The target is an SH2 domain-containing protein from Rotaria.

Target sequence: MVMEGFNIDYLGNWNAMNSHDVYKEKWFHGKISRDEAELLLHHSGDFLVRESAKIPGQFILSGRYKDQYKHLLLVDPEGIIRTKDYEFDSIQHLISYHKSGNIPIVSADSELLLQTPVLRSK

Starting nanobody, numbered sequentially along the chain: EVQLVESGGGLVQPGGSLRLSCAASGRTSSIVLMGWFRQAPGQEREFVALIIWRGNRTDYSDSAKGRFTISRDNAKNTVYLQMNSLKPEDTGVYFCAAELFGSDTDFYWGQGTQVTVSS

Every structure and outcome here comes from computation rather than measurement.

## Step 1: E99→A

We examine binding for the binder's E99→A variant, and the prediction is a large loss relative to the start. E99, in CDR3, forms a salt bridge with target K54 and touches target L73. Alanine gives up both charge and reach, and no reliable binding arrangement emerges. The starting sequence remains our working design.

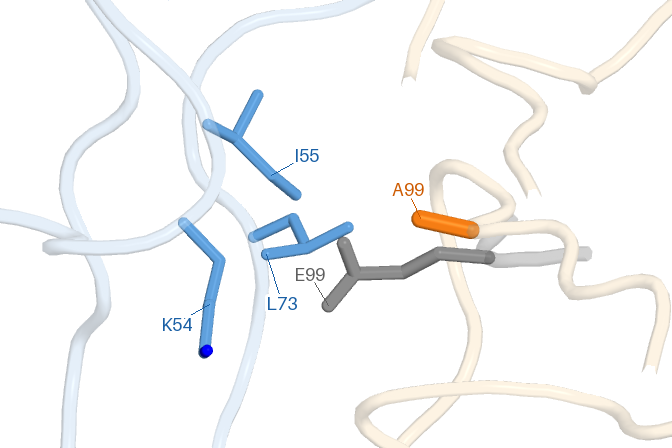
E99→A near target K54, I55 and L73, with the old side chain gray, the new one orange and target residues blue. Each close-up shows one of several predicted models, with close polar atoms joined by dashes; the discussion ignores those that don't recur across predictions.

## Step 2: R54→P/G102→L

The R54→P/G102→L variant's predicted grip is tighter than before. In CDR2, proline keeps arginine's contacts with target E78 and G79 and adds P77, which binder W53 now also meets. In CDR3, position 102 switches its backbone hydrogen bond from target A108 to L73, and the leucine rests against T83 and K84.

The added packing plausibly outweighs binder V32 and E99 losing touch with target L73, though we cannot credit either substitution alone. We carry both forward.

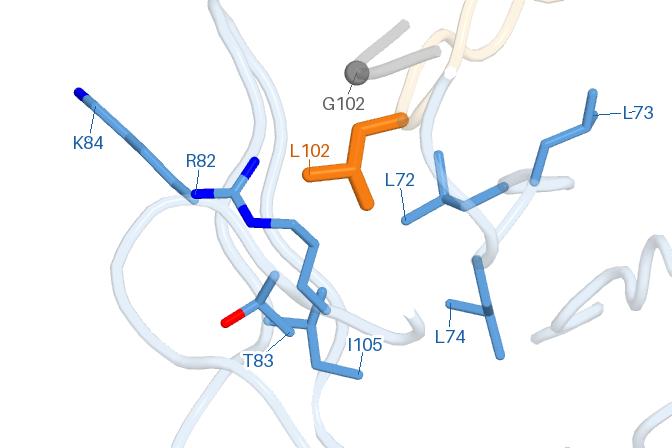
G102→L beside target L73, T83 and K84.

## Step 3: V32→Y/E99→A

V32→Y/E99→A likely makes a far poorer binder than the working design. V32, in CDR1, sits against target I55 and P77, while binder E99 pairs with target K54. The variant cannot be placed with confidence. Since E99→A was already damaging alone, we learn little about tyrosine.

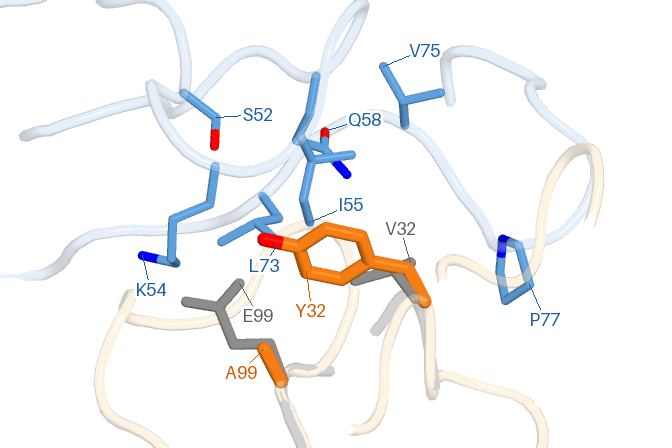
V32→Y/E99→A laid onto the earlier design's pose, near target K54, I55 and P77.

## Step 4: V32→F

If V32→F were made, binding would probably be severely compromised. Valine's contacts with target I55 and P77 give way to an uncertain complex. Phenylalanine is also hydrophobic, so the likely problem is fitting a ring into a space suited to valine.

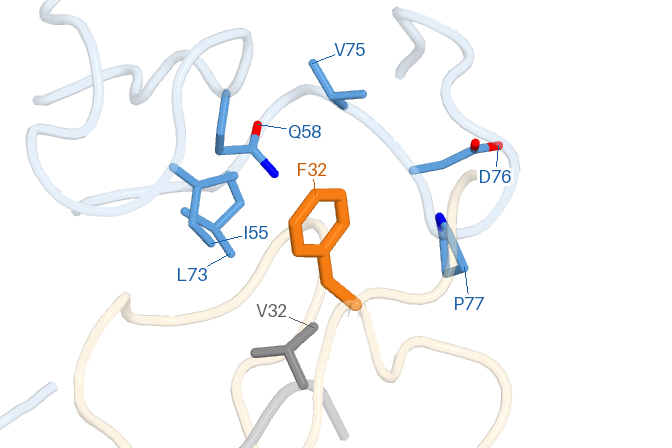
V32→F among target I55, L73 and P77.

## Step 5: P54→D

For P54→D, the computed result is a loss in binding relative to the working design. Proline lies along target P77, E78 and G79, whereas aspartate only grazes P77. Lost packing may explain this, along with placing a negative charge near target E78.

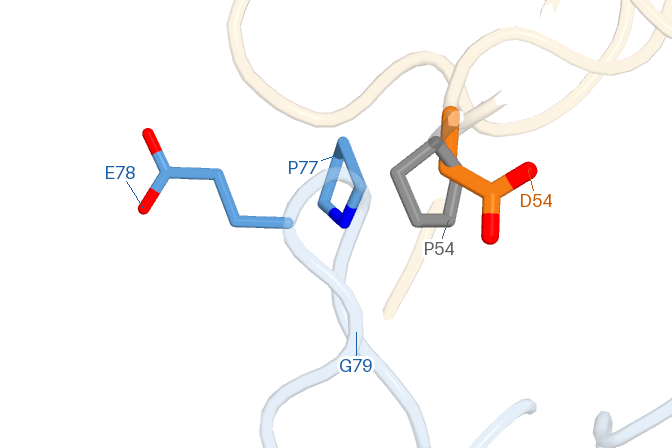
P54→D beside target P77, E78 and G79.

## Step 6: S30→R/R57→F

The S30→R/R57→F variant's modelled grip is about as tight as before. In CDR1, serine brushes target P77, and arginine merely brushes P77 and A108. In CDR2, R57 leans on target P56, while phenylalanine finds no lasting partner. Neither position seems decisive, unless the effects cancel, and we keep neither substitution.

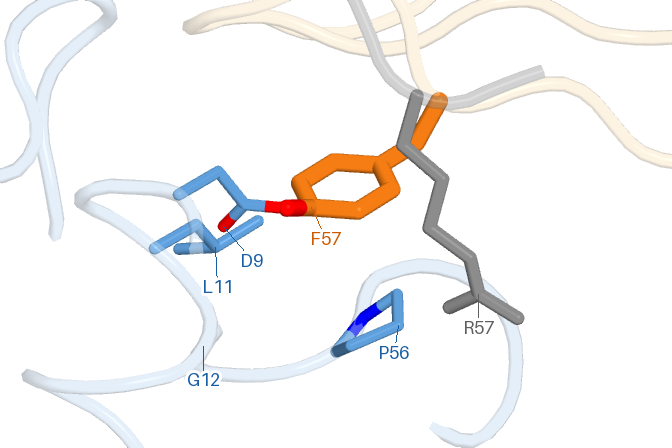
R57→F with target D9, L11, G12 and P56.

## Step 7: V32→N/L33→W

With V32→N/L33→W, we likely have a much poorer binder than the working design. Both original CDR1 residues touch target I55, and valine also meets P77. The variant has no dependable placement. Asparagine's polarity, tryptophan's bulk or both could disturb this nonpolar patch.

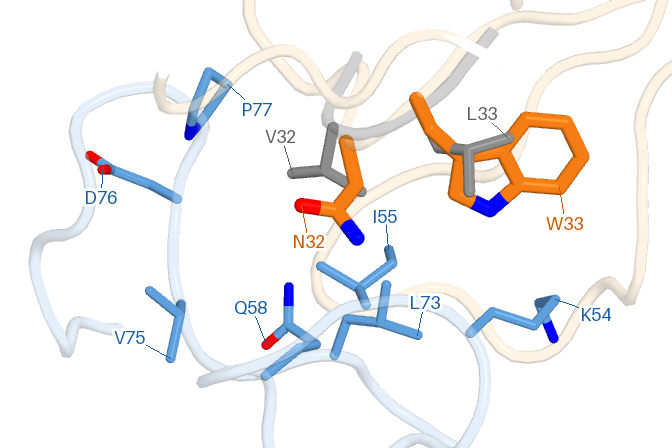
V32→N/L33→W laid onto the earlier design's pose, near target K54, I55 and P77.

## Step 8: F101→W

If we make F101→W, binding is expected to improve. In CDR3, phenylalanine covers target L73 through P77, plus R82. Tryptophan trades L73 for T83, retains the rest and hydrogen bonds to the backbone of target R82. Its broader ring carries an NH donor that phenylalanine lacks, which plausibly explains the gain. W101 joins the working design.

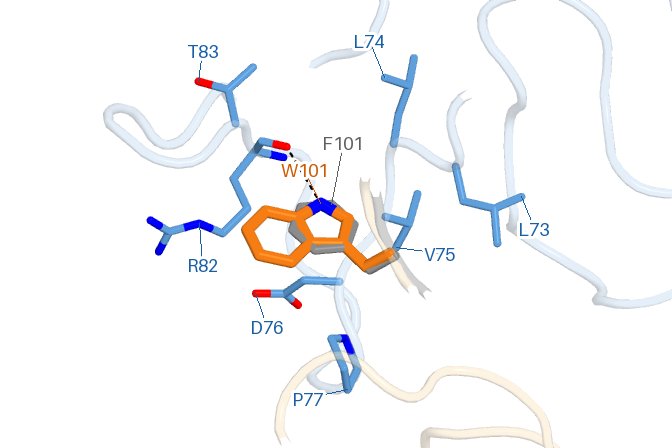
F101→W against target L73 through P77, R82 and T83.

## Step 9: W101→R/D106→G

We turn to W101→R/D106→G, and predicted binding falls far below that of the working design. No convincing complex forms. Arginine may be unable to reproduce tryptophan's broad contact around target V75 and R82. Binder D106 only skims target R34 and K54, but glycine there could also loosen CDR3.

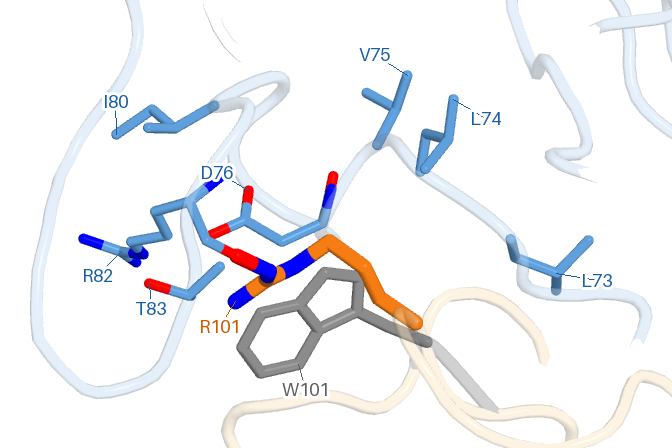
W101→R near target L74, V75, D76 and R82.

## Step 10: I52→E/P54→V

The I52→E/P54→V variant's predicted grip is much looser than before. In CDR2, isoleucine presses on target I55, while glutamate scarcely reaches I55 and P56. Valine keeps target P77 but loses E78 and G79. Binder V32, W53 and D104 lose contacts too. A charge beside a hydrophobic residue and the removal of proline's rigidity could both contribute.

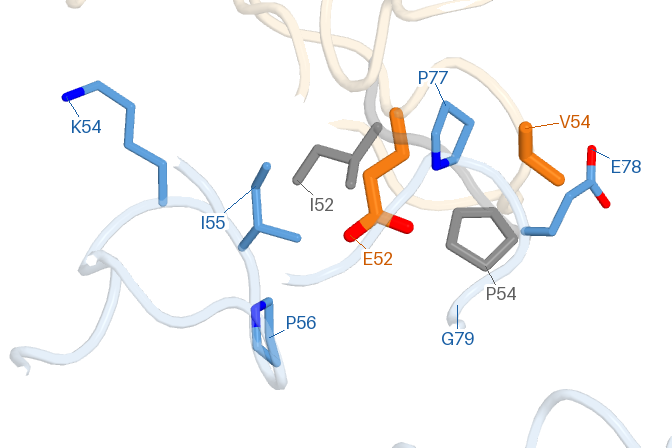
I52→E/P54→V near target I55, P56 and P77 through G79.

## Step 11: L33→A/I52→F

L33→A/I52→F likely gives a far weaker binder than the working design. Yet both positions still touch target I55, and phenylalanine adds target K54. The contacts alone do not explain this result.

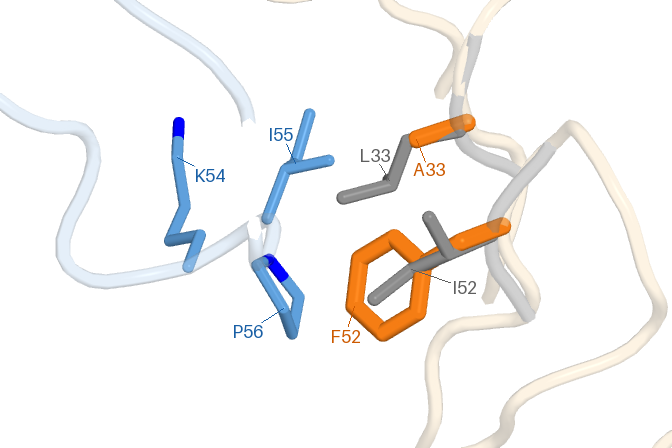
L33→A/I52→F beside target K54, I55 and P56.

## Step 12: S30→K/V32→Q

Were we to make S30→K/V32→Q, binding would probably suffer badly. In the working design, S30 grazes target P77, and V32 now rests on target D76 and P77. The variant's placement is unresolved. Glutamine's length and polarity may be at fault, consistent with a preference for compact valine, but lysine's effect is not isolated.

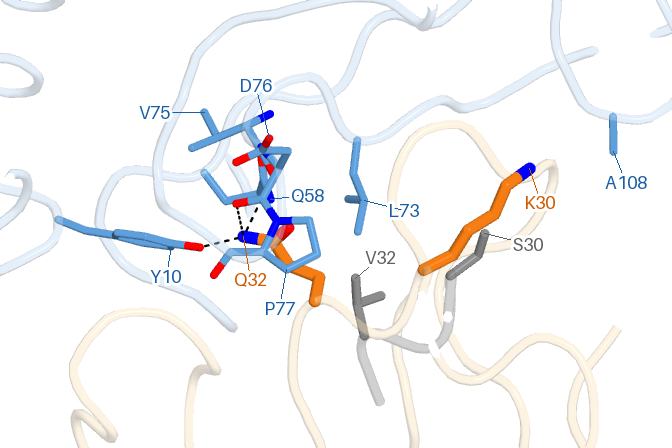
S30→K/V32→Q near target D76, P77 and A108.

## Step 13: S29→G/D104→K

Examining S29→G/D104→K, we find a predicted loss in binding against the working design. Position 29, in CDR1, hardly meets target P77 either way. D104, in CDR3, forms a salt bridge with target K70 and a hydrogen bond to the H71 backbone, whereas lysine only brushes H71 and L72.

Charge reversal is a plausible cause. New contacts from binder T105 to target I60 and H71, and a salt bridge from binder D106 to target R34, apparently do not compensate.

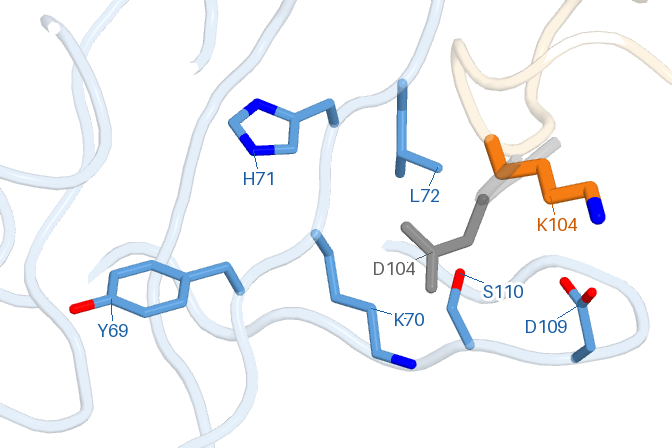
D104→K beside target K70, H71 and L72.

## Step 14: L33→G/W101→E

The L33→G/W101→E variant's computed hold is far looser than before, with no trustworthy bound structure. Glycine removes the side chain that meets target I55, and glutamate replaces the large ring with a negative charge near target D76. Either could be costly.

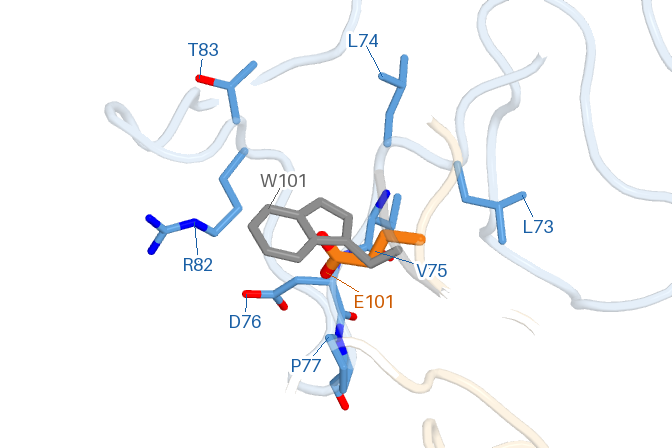
W101→E laid onto the earlier design's pose, near target V75, D76 and R82.

## Step 15: W101→N/D106→F

W101→N/D106→F likely leaves us a much poorer binder than the working design, and its position on the target is uncertain. Asparagine can donate a hydrogen bond but probably cannot span tryptophan's footprint on target L74 through P77, R82 and T83. Phenylalanine also removes a negative charge near target R34 and K54, so the cause may be shared.

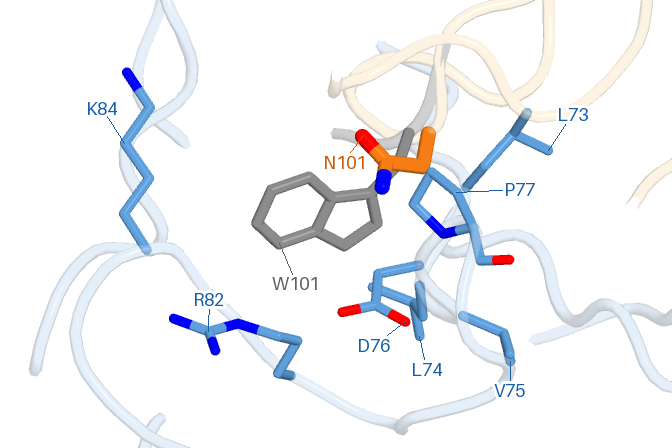
W101→N laid onto the earlier design's pose, near target L74 through P77 and R82.

## Step 16: R27→W/D106→E

If R27→W/D106→E were made, binding would probably be improved. In CDR1, tryptophan settles against target A108, which arginine only grazed. In CDR3, aspartate's glancing contacts with target R34 and K54 become glutamate's firmer contact with R34, perhaps through its extra reach.

The backbone of binder L102 also gains a hydrogen bond to target S107, and binder S103 gains one to target D109. We cannot divide the credit, and we keep both substitutions.

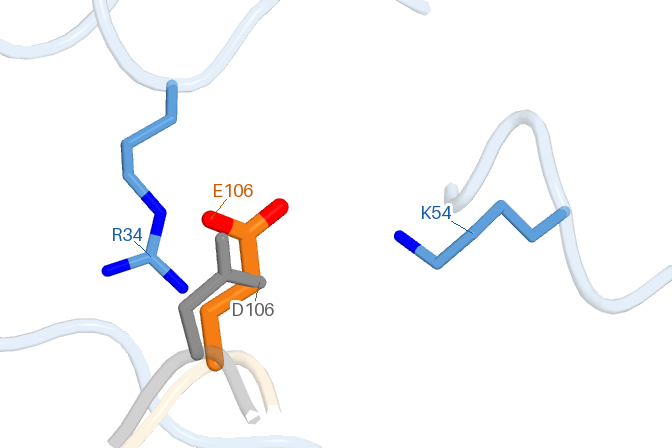
D106→E with target R34 and K54.

## What the predictions favor

The best design overall carries R27→W/R54→P/F101→W/G102→L/D106→E. It has a confidently modelled interface and is predicted to bind far better than the start.

Final sequence: EVQLVESGGGLVQPGGSLRLSCAASGWTSSIVLMGWFRQAPGQEREFVALIIWPGNRTDYSDSAKGRFTISRDNAKNTVYLQMNSLKPEDTGVYFCAAELWLSDTEFYWGQGTQVTVSS

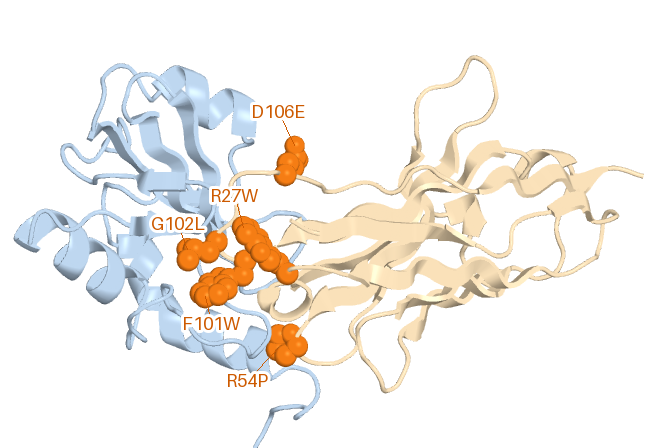
The final complex, with the target pale blue, the binder pale orange and side chains that differ from the start as orange spheres.

So what does this target want? The predictions favor a broad aromatic ring with a hydrogen bond donor at binder position 101, covering target L74 through P77 and reaching the R82 backbone. They also favor acidic CDR3 residues facing the target's basic ones: E99 with target K54, D104 with target K70 and E106 with target R34. Of these three, only E99 is tested alone.

Around target I55 and P77, they favor modest nonpolar side chains, namely binder V32, L33, I52 and P54. Binder L102 and W27 extend the packing, though each is supported only as part of a pair, and positions 30 and 57 appear more tolerant.

The predictions argue against bulk at binder position 32, aspartate at 54 and removing the acid at 99. With less certainty, since the substitutions come in pairs, they also discourage polar residues at 32, resizing 33 or 52, a negative charge at 52, a positive charge at 104, and giving up the aromatic ring at 101.